# Side-chain changes in an antibody Fv against Emticicia RidA

The target was the enamine deaminase RidA from Emticicia: MITVQVSGSLQPAGHYAHAVVSNGLVFTSGILPIKIKTSEKLPVESGIEEQAAVVFDNLKQILAEAGSDATKVVKTTVYITDGNHWGVVNQLYATFFGNHKPARSIIPVKELHFGYQIELEAVAEL

The starting binder was an antibody Fv: VH: QVQLVQSGAEVKKPGSSVKVSCKASGGSFKFAVMSWVRQAPGQGLEYLGYIHAIIDAENYNEKFKGRVTITADKSTSTAYMELSSLRSEDTAVYYCARTRYSNGKDGPYENVWGQGTMVTVSS VL: DVVMTQSPLSLPVTLGQPASISCRSSQSLLDYGGNTYLNWFQQRPGQSPRRLIYKVSNRDSGVPDRFSGSGSGTDFTLKISRVEAEDVGVYYCMQSLQFPLTFGQGTKLEIK

In silico complex, binder last:
Amino acid sequence: MITVQVSGSLQPAGHYAHAVVSNGLVFTSGILPIKIKTSEKLPVESGIEEQAAVVFDNLKQILAEAGSDATKVVKTTVYITDGNHWGVVNQLYATFFGNHKPARSIIPVKELHFGYQIELEAVAEL
Amino acid sequence: QVQLVQSGAEVKKPGSSVKVSCKASGGSFKFAVMSWVRQAPGQGLEYLGYIHAIIDAENYNEKFKGRVTITADKSTSTAYMELSSLRSEDTAVYYCARTRYSNGKDGPYENVWGQGTMVTVSS
Amino acid sequence: DVVMTQSPLSLPVTLGQPASISCRSSQSLLDYGGNTYLNWFQQRPGQSPRRLIYKVSNRDSGVPDRFSGSGSGTDFTLKISRVEAEDVGVYYCMQSLQFPLTFGQGTKLEIK
């Protein structure tokens, strides 16, 4: 079992790794709109488009560090706090994955940490 | 208001490559999907592919079999489309288009097109 | 690829009269979240395309209210309630559900 931290990033603020690699699979932590390299928190009043872009950019970096990429993602779980954002999130998700279609859940929730509007976790192959 | 200005017309020989630029001015480049679409003379519209500059994600229509490459330069707010191994059938007007996703609305609220770049491939 | 089929391909219309253009997709454009990704574009002579309508019936900013879209599933319609001289051009439907994005063949609208 290998823990993954994006090169040049600060240690996570809590008791988690960016991802864990086990049995040929990459398991990411929940990814928030907090820039993975700098730990800069995006303002919570930022729009959903900007928050989602940061989340997907973080995912890309975590996968690359683990030796994977977006084409090898098998499962995603996307948490949103406002059902009206489903369309924007879906469009950006499709933009990010292109022709690749992971198994996907988009789940409405009441609140996310720090008041963010989106969080994502993923499982990928190596 | 956002405007997309494309590079000038080009005449190319079969087998060569062309690179068309699309510079965005008057608005933010970074949150948009930049797409490329072509139109052969007297014909309809054909989608080539896109890039999103922030997430650095791109996708290409399989019809072009790896001949198309789409890139973006955030520092100059310019997108590029390069088409290699040109054929006479590639003679067309090439458009860039910008789409921005809405904050809290279903679907994109902004869709802007460049003026087009005529690429002529002649033997 | 999703095939988009327009009819008619040529549409001569008397000034001030209504016009109607049909578009059919080879598969449903409804996604799991309840959105239908059908768009309409106008291309005036010598100009770049311009989006008129997105998600079946939503007019873009600055599009006159004489333009309306309707439909569901695989069958869609663009209507112009009163054709004006400036409406001359080619109209395209386009699906944005699946990559690659695909356009209909176009409908050339002319004043007769």
């Amino acid at each position: 079992m290998i823990t993954v931290q994006v090169s040049g990033s600060l240690q996570p603020a809590g008791h988690y790794a960016h991802a864990v690699v086990s049995n040929g699979l990459v398991f990411t932590s929940g990814i928030l709109p907090i820039k993975i390299k700098t730990s800069e928190k995006l303002p919570v009043e930022s729009g959903i488009e900007e928050q989602a872009a940061v989340v997907f950019d973080n995912l890309k970096q975590i996968l690359a560090e683990a030796g994977s990429d977006a084409t090898k993602v098998v499962k995603t779980t996307v948490y949103i706090t406002d059902g009206n954002h489903w369309g924007v999130v879906n469009q950006l998700y499709a933009t990010f994955f292109g022709n690749h279609k992971p198994a996907r859940s988009i789940i409405p929730v009441k609140e996310l940490h720090f008041g963010y509007q989106i969080e994502l976790e993923a499982v990928a192959e190596l | 208001q956002v405007q997309l200005v494309q590079s000038g017309a080009e005449v190319k020989k079969p087998g060569s490559s062309v690179k068309v630029s699309c510079k965005a001015s008057g608005g933010s480049f970074k949150f948009a999907v930049m797409s490329w679409v072509r139109q052969a003379p007297g014909q309809g519209l054909e989608y080539l592919g896109y890039i999103h500059a922030i997430i650095d994600a791109e996708n290409y229509n399989e019809k072009f079999k790896g001949r198309v490459t789409i890139t973006a330069d955030k520092s100059t707010s310019t997108a590029y489309m390069e088409l290699s191994s040109l054929r006479s059938e590639d003679t067309a007007v090439y458009y860039c288009a910008r789409t921005r996703y809405s904050n809290g609305k279903d679907g994109p609220y902004e869709n802007v097109w460049g003026q087009g770049t005529m690429v002529t491939v002649s033997s | 690829d999703v095939v988009m089929t327009q009819s008619p391909l040529s549409l001569p219309v008397t000034l001030g009269q209504p016009a109607s253009i049909s578009c059919r997709s080879s598969q449903s454009l409804l996604d799991y979240g309840g959105n239908t990704y059908l768009n309409w574009f106008q291309q005036r002579p010598g100009q770049s395309p311009r989006r008129l309508i997105y998600k079946v019936s939503n007019r873009d900013s600055g599009v006159p209210d004489r333009f309306s879209g309707s439909g569901s599933g695989t069958d869609f319609t663009l209507k112009i309630s009163r054709v004006e001289a400036e409406d001359v051009g080619v109209y395209y439907c386009m699906q944005s559900l699946q990559f690659p994005l695909t356009f209909g063949q176009g409908t050339k609208l002319e004043i007769k």

The site was largely helical, formed by target residues from I48 to K60 and from H85 to F96, with the loop carrying N99 alongside. Binder residues carry the prefix H: for the heavy chain or L: for the light chain, and target residues have none. Numbering runs sequentially along each chain and follows no antibody scheme. All structures and binding outcomes described here were computed, not measured.

In the starting model, CDR-H2 lay against A53, F56, T95 and F96 and made polar contacts with K60 and N99. CDR-H3 engaged E49 and reached across to V88, Q91 and L92. H:F31 rested on E50, while CDR-L1 met W86, N90 and Q91. Each variant was made from, and compared with, the best design so far, called the template.

## H:G104Y

The first variant put a tyrosine in place of H:G104, a CDR-H3 glycine that grazed I48, N84, H85 and V88. Predicted affinity decreased sharply, and the starting design remained the template. The variant could not be placed reliably on the target, so its contacts were unknown. A glycine so close to the surface may have had no room for an aromatic ring, or the loop may have needed its backbone flexibility.

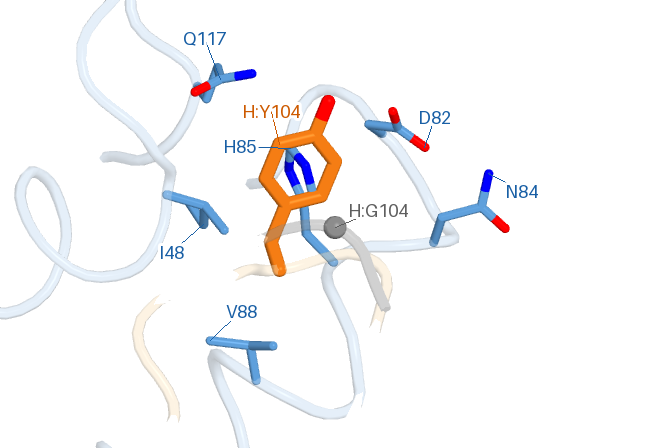
H:G104Y is overlaid on the template's pose near target I48, N84, H85 and V88, with the old side chain gray, the new one orange and target residues blue. Here and below, any dashes link polar atoms that lie close in one sampled model; the text counts only contacts that most of the models share.

## L:F99T

In CDR-L3, L:F99 made only glancing contact with the target's N99 and was changed to threonine. The result was a large decrease in predicted affinity, with no dependable model of the complex, and the change was dropped. So small a contact did not explain the loss. The ring may have supported neighboring loops where the two variable domains meet.

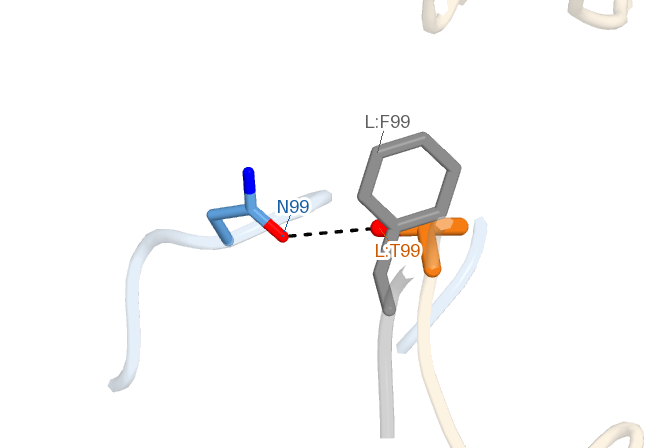
L:F99T is shown beside target N99.

## H:A57L

H:A57 in CDR-H2 rested its methyl group on F96, and this variant enlarged it to leucine. Predicted affinity fell steeply, so alanine stayed. The binding orientation became uncertain. Leucine suits an aromatic neighbor chemically, which suggested that the difficulty was size, with little spare room beside F96.

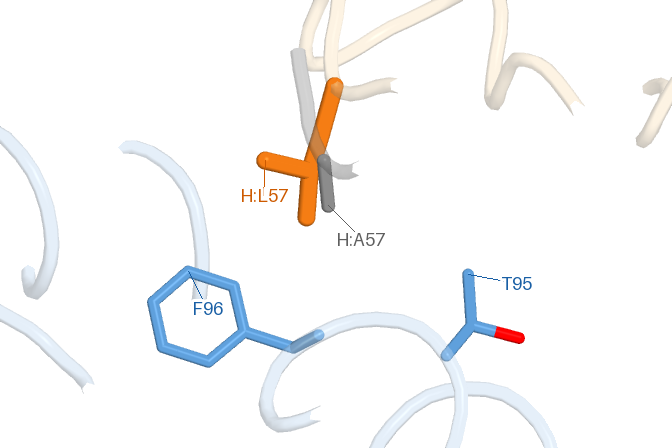
H:A57L is shown with target T95 and F96.

## H:R100H

Histidine replaced H:R100, the CDR-H3 arginine that formed a salt bridge with E49. This variant was set aside after a large decrease in predicted affinity. It gave no trustworthy structure, but histidine is shorter than arginine and mostly uncharged at neutral pH, so it probably could not maintain the pairing with the carboxylate.

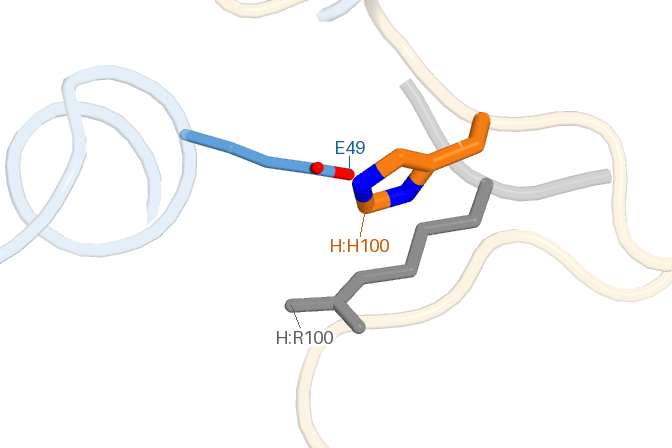
H:R100H is shown next to target E49.

## L:Q98E

L:Q98 in CDR-L3, which just reached the target's K101, was changed to glutamate. Predicted affinity increased, and the variant became the template. L:E98 formed a salt bridge with K101. Glutamate has nearly the shape of glutamine, so the gain most likely came from placing a negative charge beside the lysine without needing extra space.

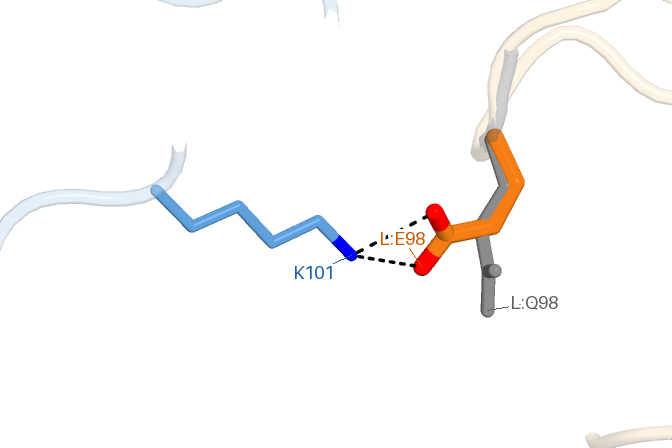
L:Q98E is shown with target K101.

## H:S102I

On the template now carrying L:Q98E, isoleucine replaced H:S102, a CDR-H3 residue in light contact with E49 and V88. Predicted affinity decreased greatly, and serine was retained. No convincing complex emerged to show why. A bulky, β-branched side chain could have distorted the loop immediately after H:R100 and H:Y101, both of which held E49.

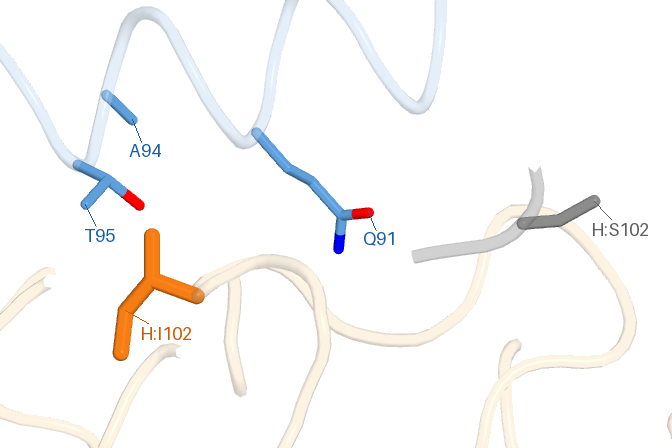
H:S102I is overlaid on the template's pose, with target Q91, A94 and T95.

## H:V33F

H:V33 in CDR-H1 brushed T95 and was exchanged for phenylalanine. A steep decrease in predicted affinity followed, leaving the template as it was. The Fv had no well-defined position on the target. Since CDR-H2 side chains already lay around T95, an added ring may have crowded them; sparse contact with the target need not mean empty space.

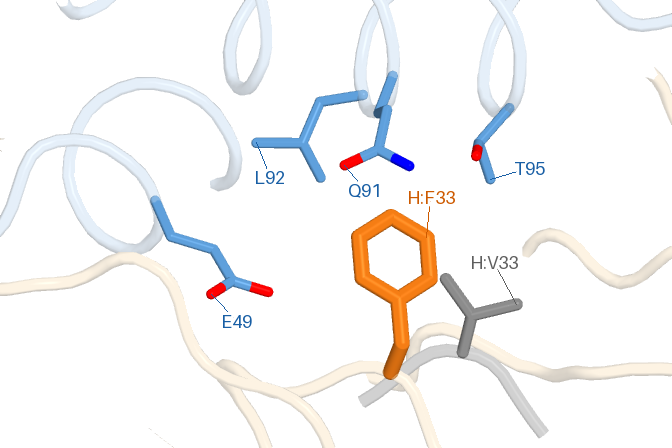
H:V33F is shown among target E49, Q91, L92 and T95.

## H:Y101N

In the template, H:Y101 of CDR-H3 hydrogen-bonded to E49 through its backbone and lay against Q91 and L92. Changing it to asparagine decreased predicted affinity by a wide margin, and tyrosine was kept. The variant's contacts could not be assigned with confidence. Asparagine could in principle make the same backbone bond, so the likelier loss was the broad packing surface of the ring.

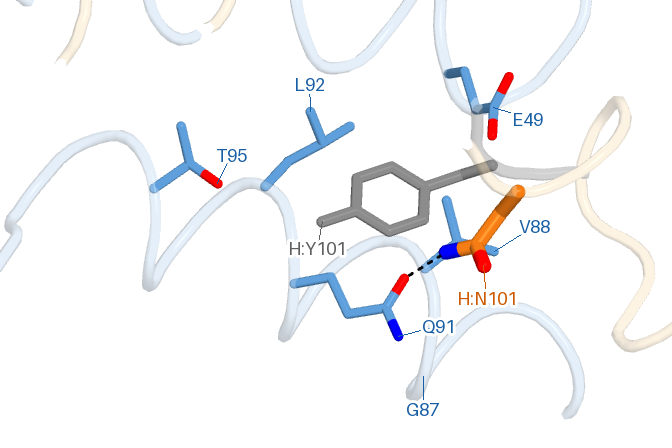
H:Y101N is shown with target E49, V88, Q91, L92 and T95.

## H:I55K

Lysine was introduced at H:I55 in CDR-H2, where isoleucine sat against A53, F56 and F96 and its backbone hydrogen-bonded to K60. Predicted affinity dropped heavily, and the change was not carried forward. Although the bound arrangement was unresolved, the chemistry suggested a cause: lysine would bring a charge into a hydrophobic patch, close to the like charge of K60.

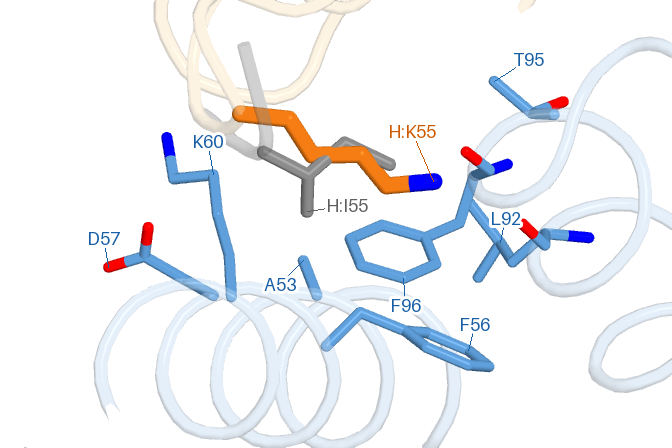
H:I55K is overlaid on the template's pose near target A53, F56, K60 and F96.

## H:Y101D

This variant returned to H:Y101, with its backbone bond to E49 and its ring against Q91 and L92, and substituted aspartate. The decrease in predicted affinity was large, so tyrosine again stayed. No reliable binding mode was found. Repulsion from E49 may have contributed, but neutral asparagine had also fared badly, making loss of the ring the simpler explanation for both.

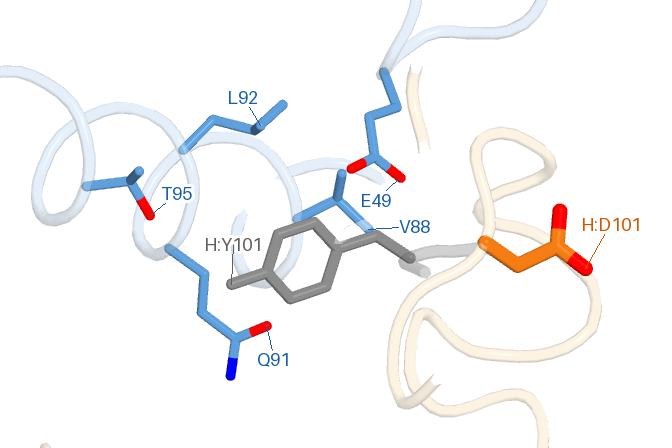
H:Y101D is shown with target E49, V88, Q91, L92 and T95.

## H:I55L

H:I55, still contacting A53, F56, F96 and K60, was changed to its isomer leucine. Predicted affinity increased, and H:I55L joined L:Q98E in the template. Leucine kept the contacts with A53 and F56 and the backbone bond to K60, while exchanging F96 for L92 and T95. Taken with the lysine result, this suggested that the patch favored a nonpolar side chain, and that branching one carbon farther out fitted better between the two helices.

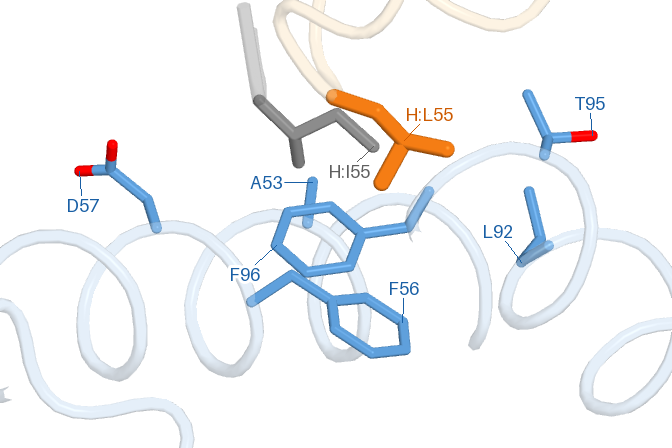
H:I55L is shown among target A53, F56, L92, T95 and F96.

## H:Y50H

H:Y50 in CDR-H2 leaned on T95 and hydrogen-bonded to that residue's backbone. With histidine in its place, predicted affinity decreased markedly, and the template was unchanged.

Histidine preserved both interactions with T95, but the Fv shifted on the target. H:N103 left V88 to contact G47 and hydrogen-bond to the backbone of I48, and L:F99 gained a contact with A94. These contacts alone did not account for the loss. Perhaps the shorter side chain reached T95 only by drawing the whole interface into a less favorable position.

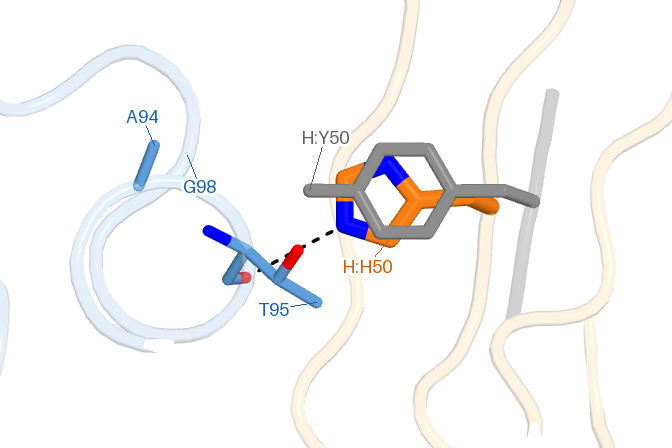
H:Y50H is shown beside target A94, T95 and G98.

## H:I54L

Leucine replaced H:I54, a CDR-H2 residue that rested on A53. This brought an increase in predicted affinity, and the change was added to the template. H:L54 contacted D57 as well as A53, and its backbone hydrogen-bonded to K60. Elsewhere, H:R100 gained a salt bridge with E50, while H:L55 lost contact with A53 and H:N103 with V88. The benefit may therefore have combined better local packing with a small readjustment across the interface.

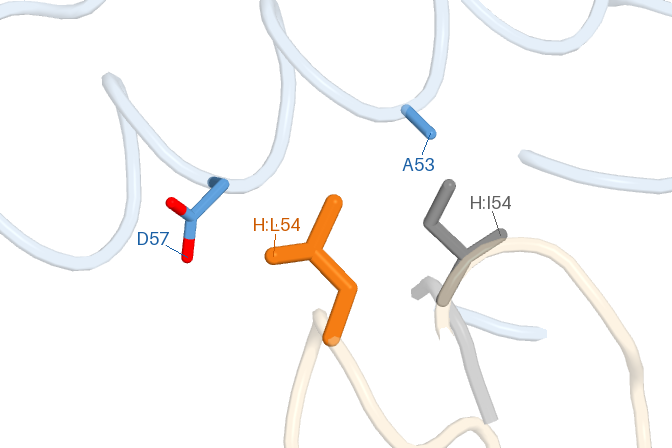
H:I54L is shown with target A53 and D57.

## H:A57D

H:A57, still lying against F96, was changed to aspartate. Predicted affinity decreased strongly, and alanine was retained. The modelled complex was too uncertain to interpret, but pressing a carboxylate against a phenyl ring would probably cost hydration with little in return. Aspartate and leucine are both larger than alanine, so tight space could explain both results at this position.

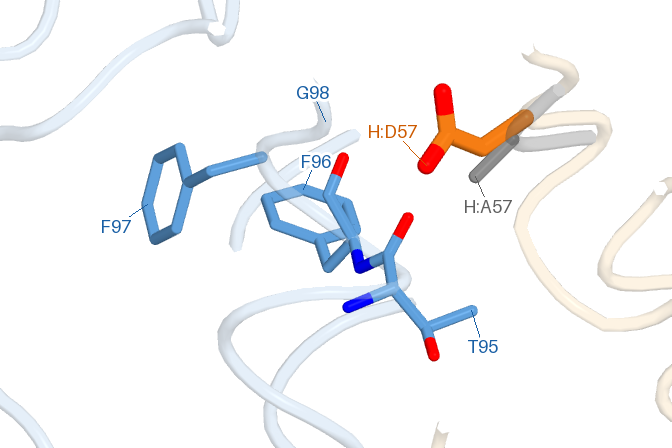
H:A57D is overlaid on the template's pose near target T95, F96, F97 and G98.

## The design with H:I54L/H:I55L/L:Q98E

The best design of the series carried H:I54L/H:I55L/L:Q98E: VH: QVQLVQSGAEVKKPGSSVKVSCKASGGSFKFAVMSWVRQAPGQGLEYLGYIHALLDAENYNEKFKGRVTITADKSTSTAYMELSSLRSEDTAVYYCARTRYSNGKDGPYENVWGQGTMVTVSS VL: DVVMTQSPLSLPVTLGQPASISCRSSQSLLDYGGNTYLNWFQQRPGQSPRRLIYKVSNRDSGVPDRFSGSGSGTDFTLKISRVEAEDVGVYYCMQSLEFPLTFGQGTKLEIK

Its predicted affinity was far higher than that of the start, and its interface was modelled with confidence. In this model H:L55 lay against F56, D57 and F96, and H:R100 paired with both E49 and E50. The salt bridge from L:E98 to K101 was not among the final contacts, so that pairing was less certain than the predicted benefit of the change. H:K30 sat near the like-charged K35, a possible repulsion that no variant tested.

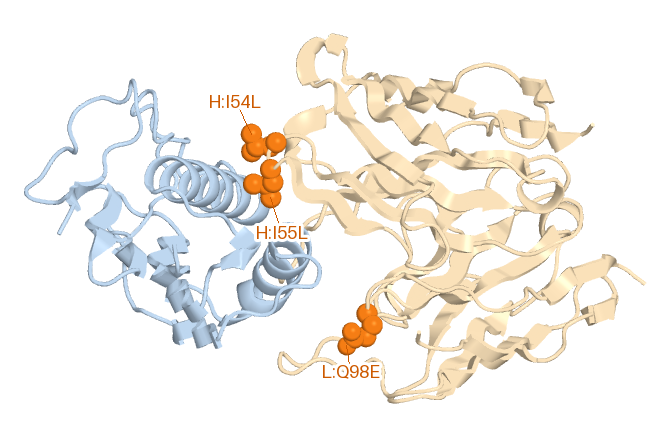
The whole final complex is shown with the target pale blue, the binder pale orange and the side chains of H:I54L/H:I55L/L:Q98E as orange spheres.

## What this target wanted from a binder

The predictions favored an interface carried mainly by CDR-H2 and CDR-H3. Over the patch around A53, F56 and F96, they preferred leucine to isoleucine at H:54 and H:55, with a small alanine at H:57. They favored arginine at H:100 facing E49 and E50, tyrosine at H:101 across Q91 and L92, and tyrosine at H:50 against T95. At the edge of the site, glutamate was preferred to glutamine at L:98, near K101.

The predictions argued against placing charge on the hydrophobic patch at H:55 or H:57, and against shortening H:Y50, H:R100 or H:Y101. They also disfavored adding bulk at H:V33, H:A57, H:S102 or H:G104 and removing the ring of L:F99, even though most of these residues scarcely met the target. The changes that increased predicted affinity all preserved side-chain size while adjusting branching or charge to suit the target surface.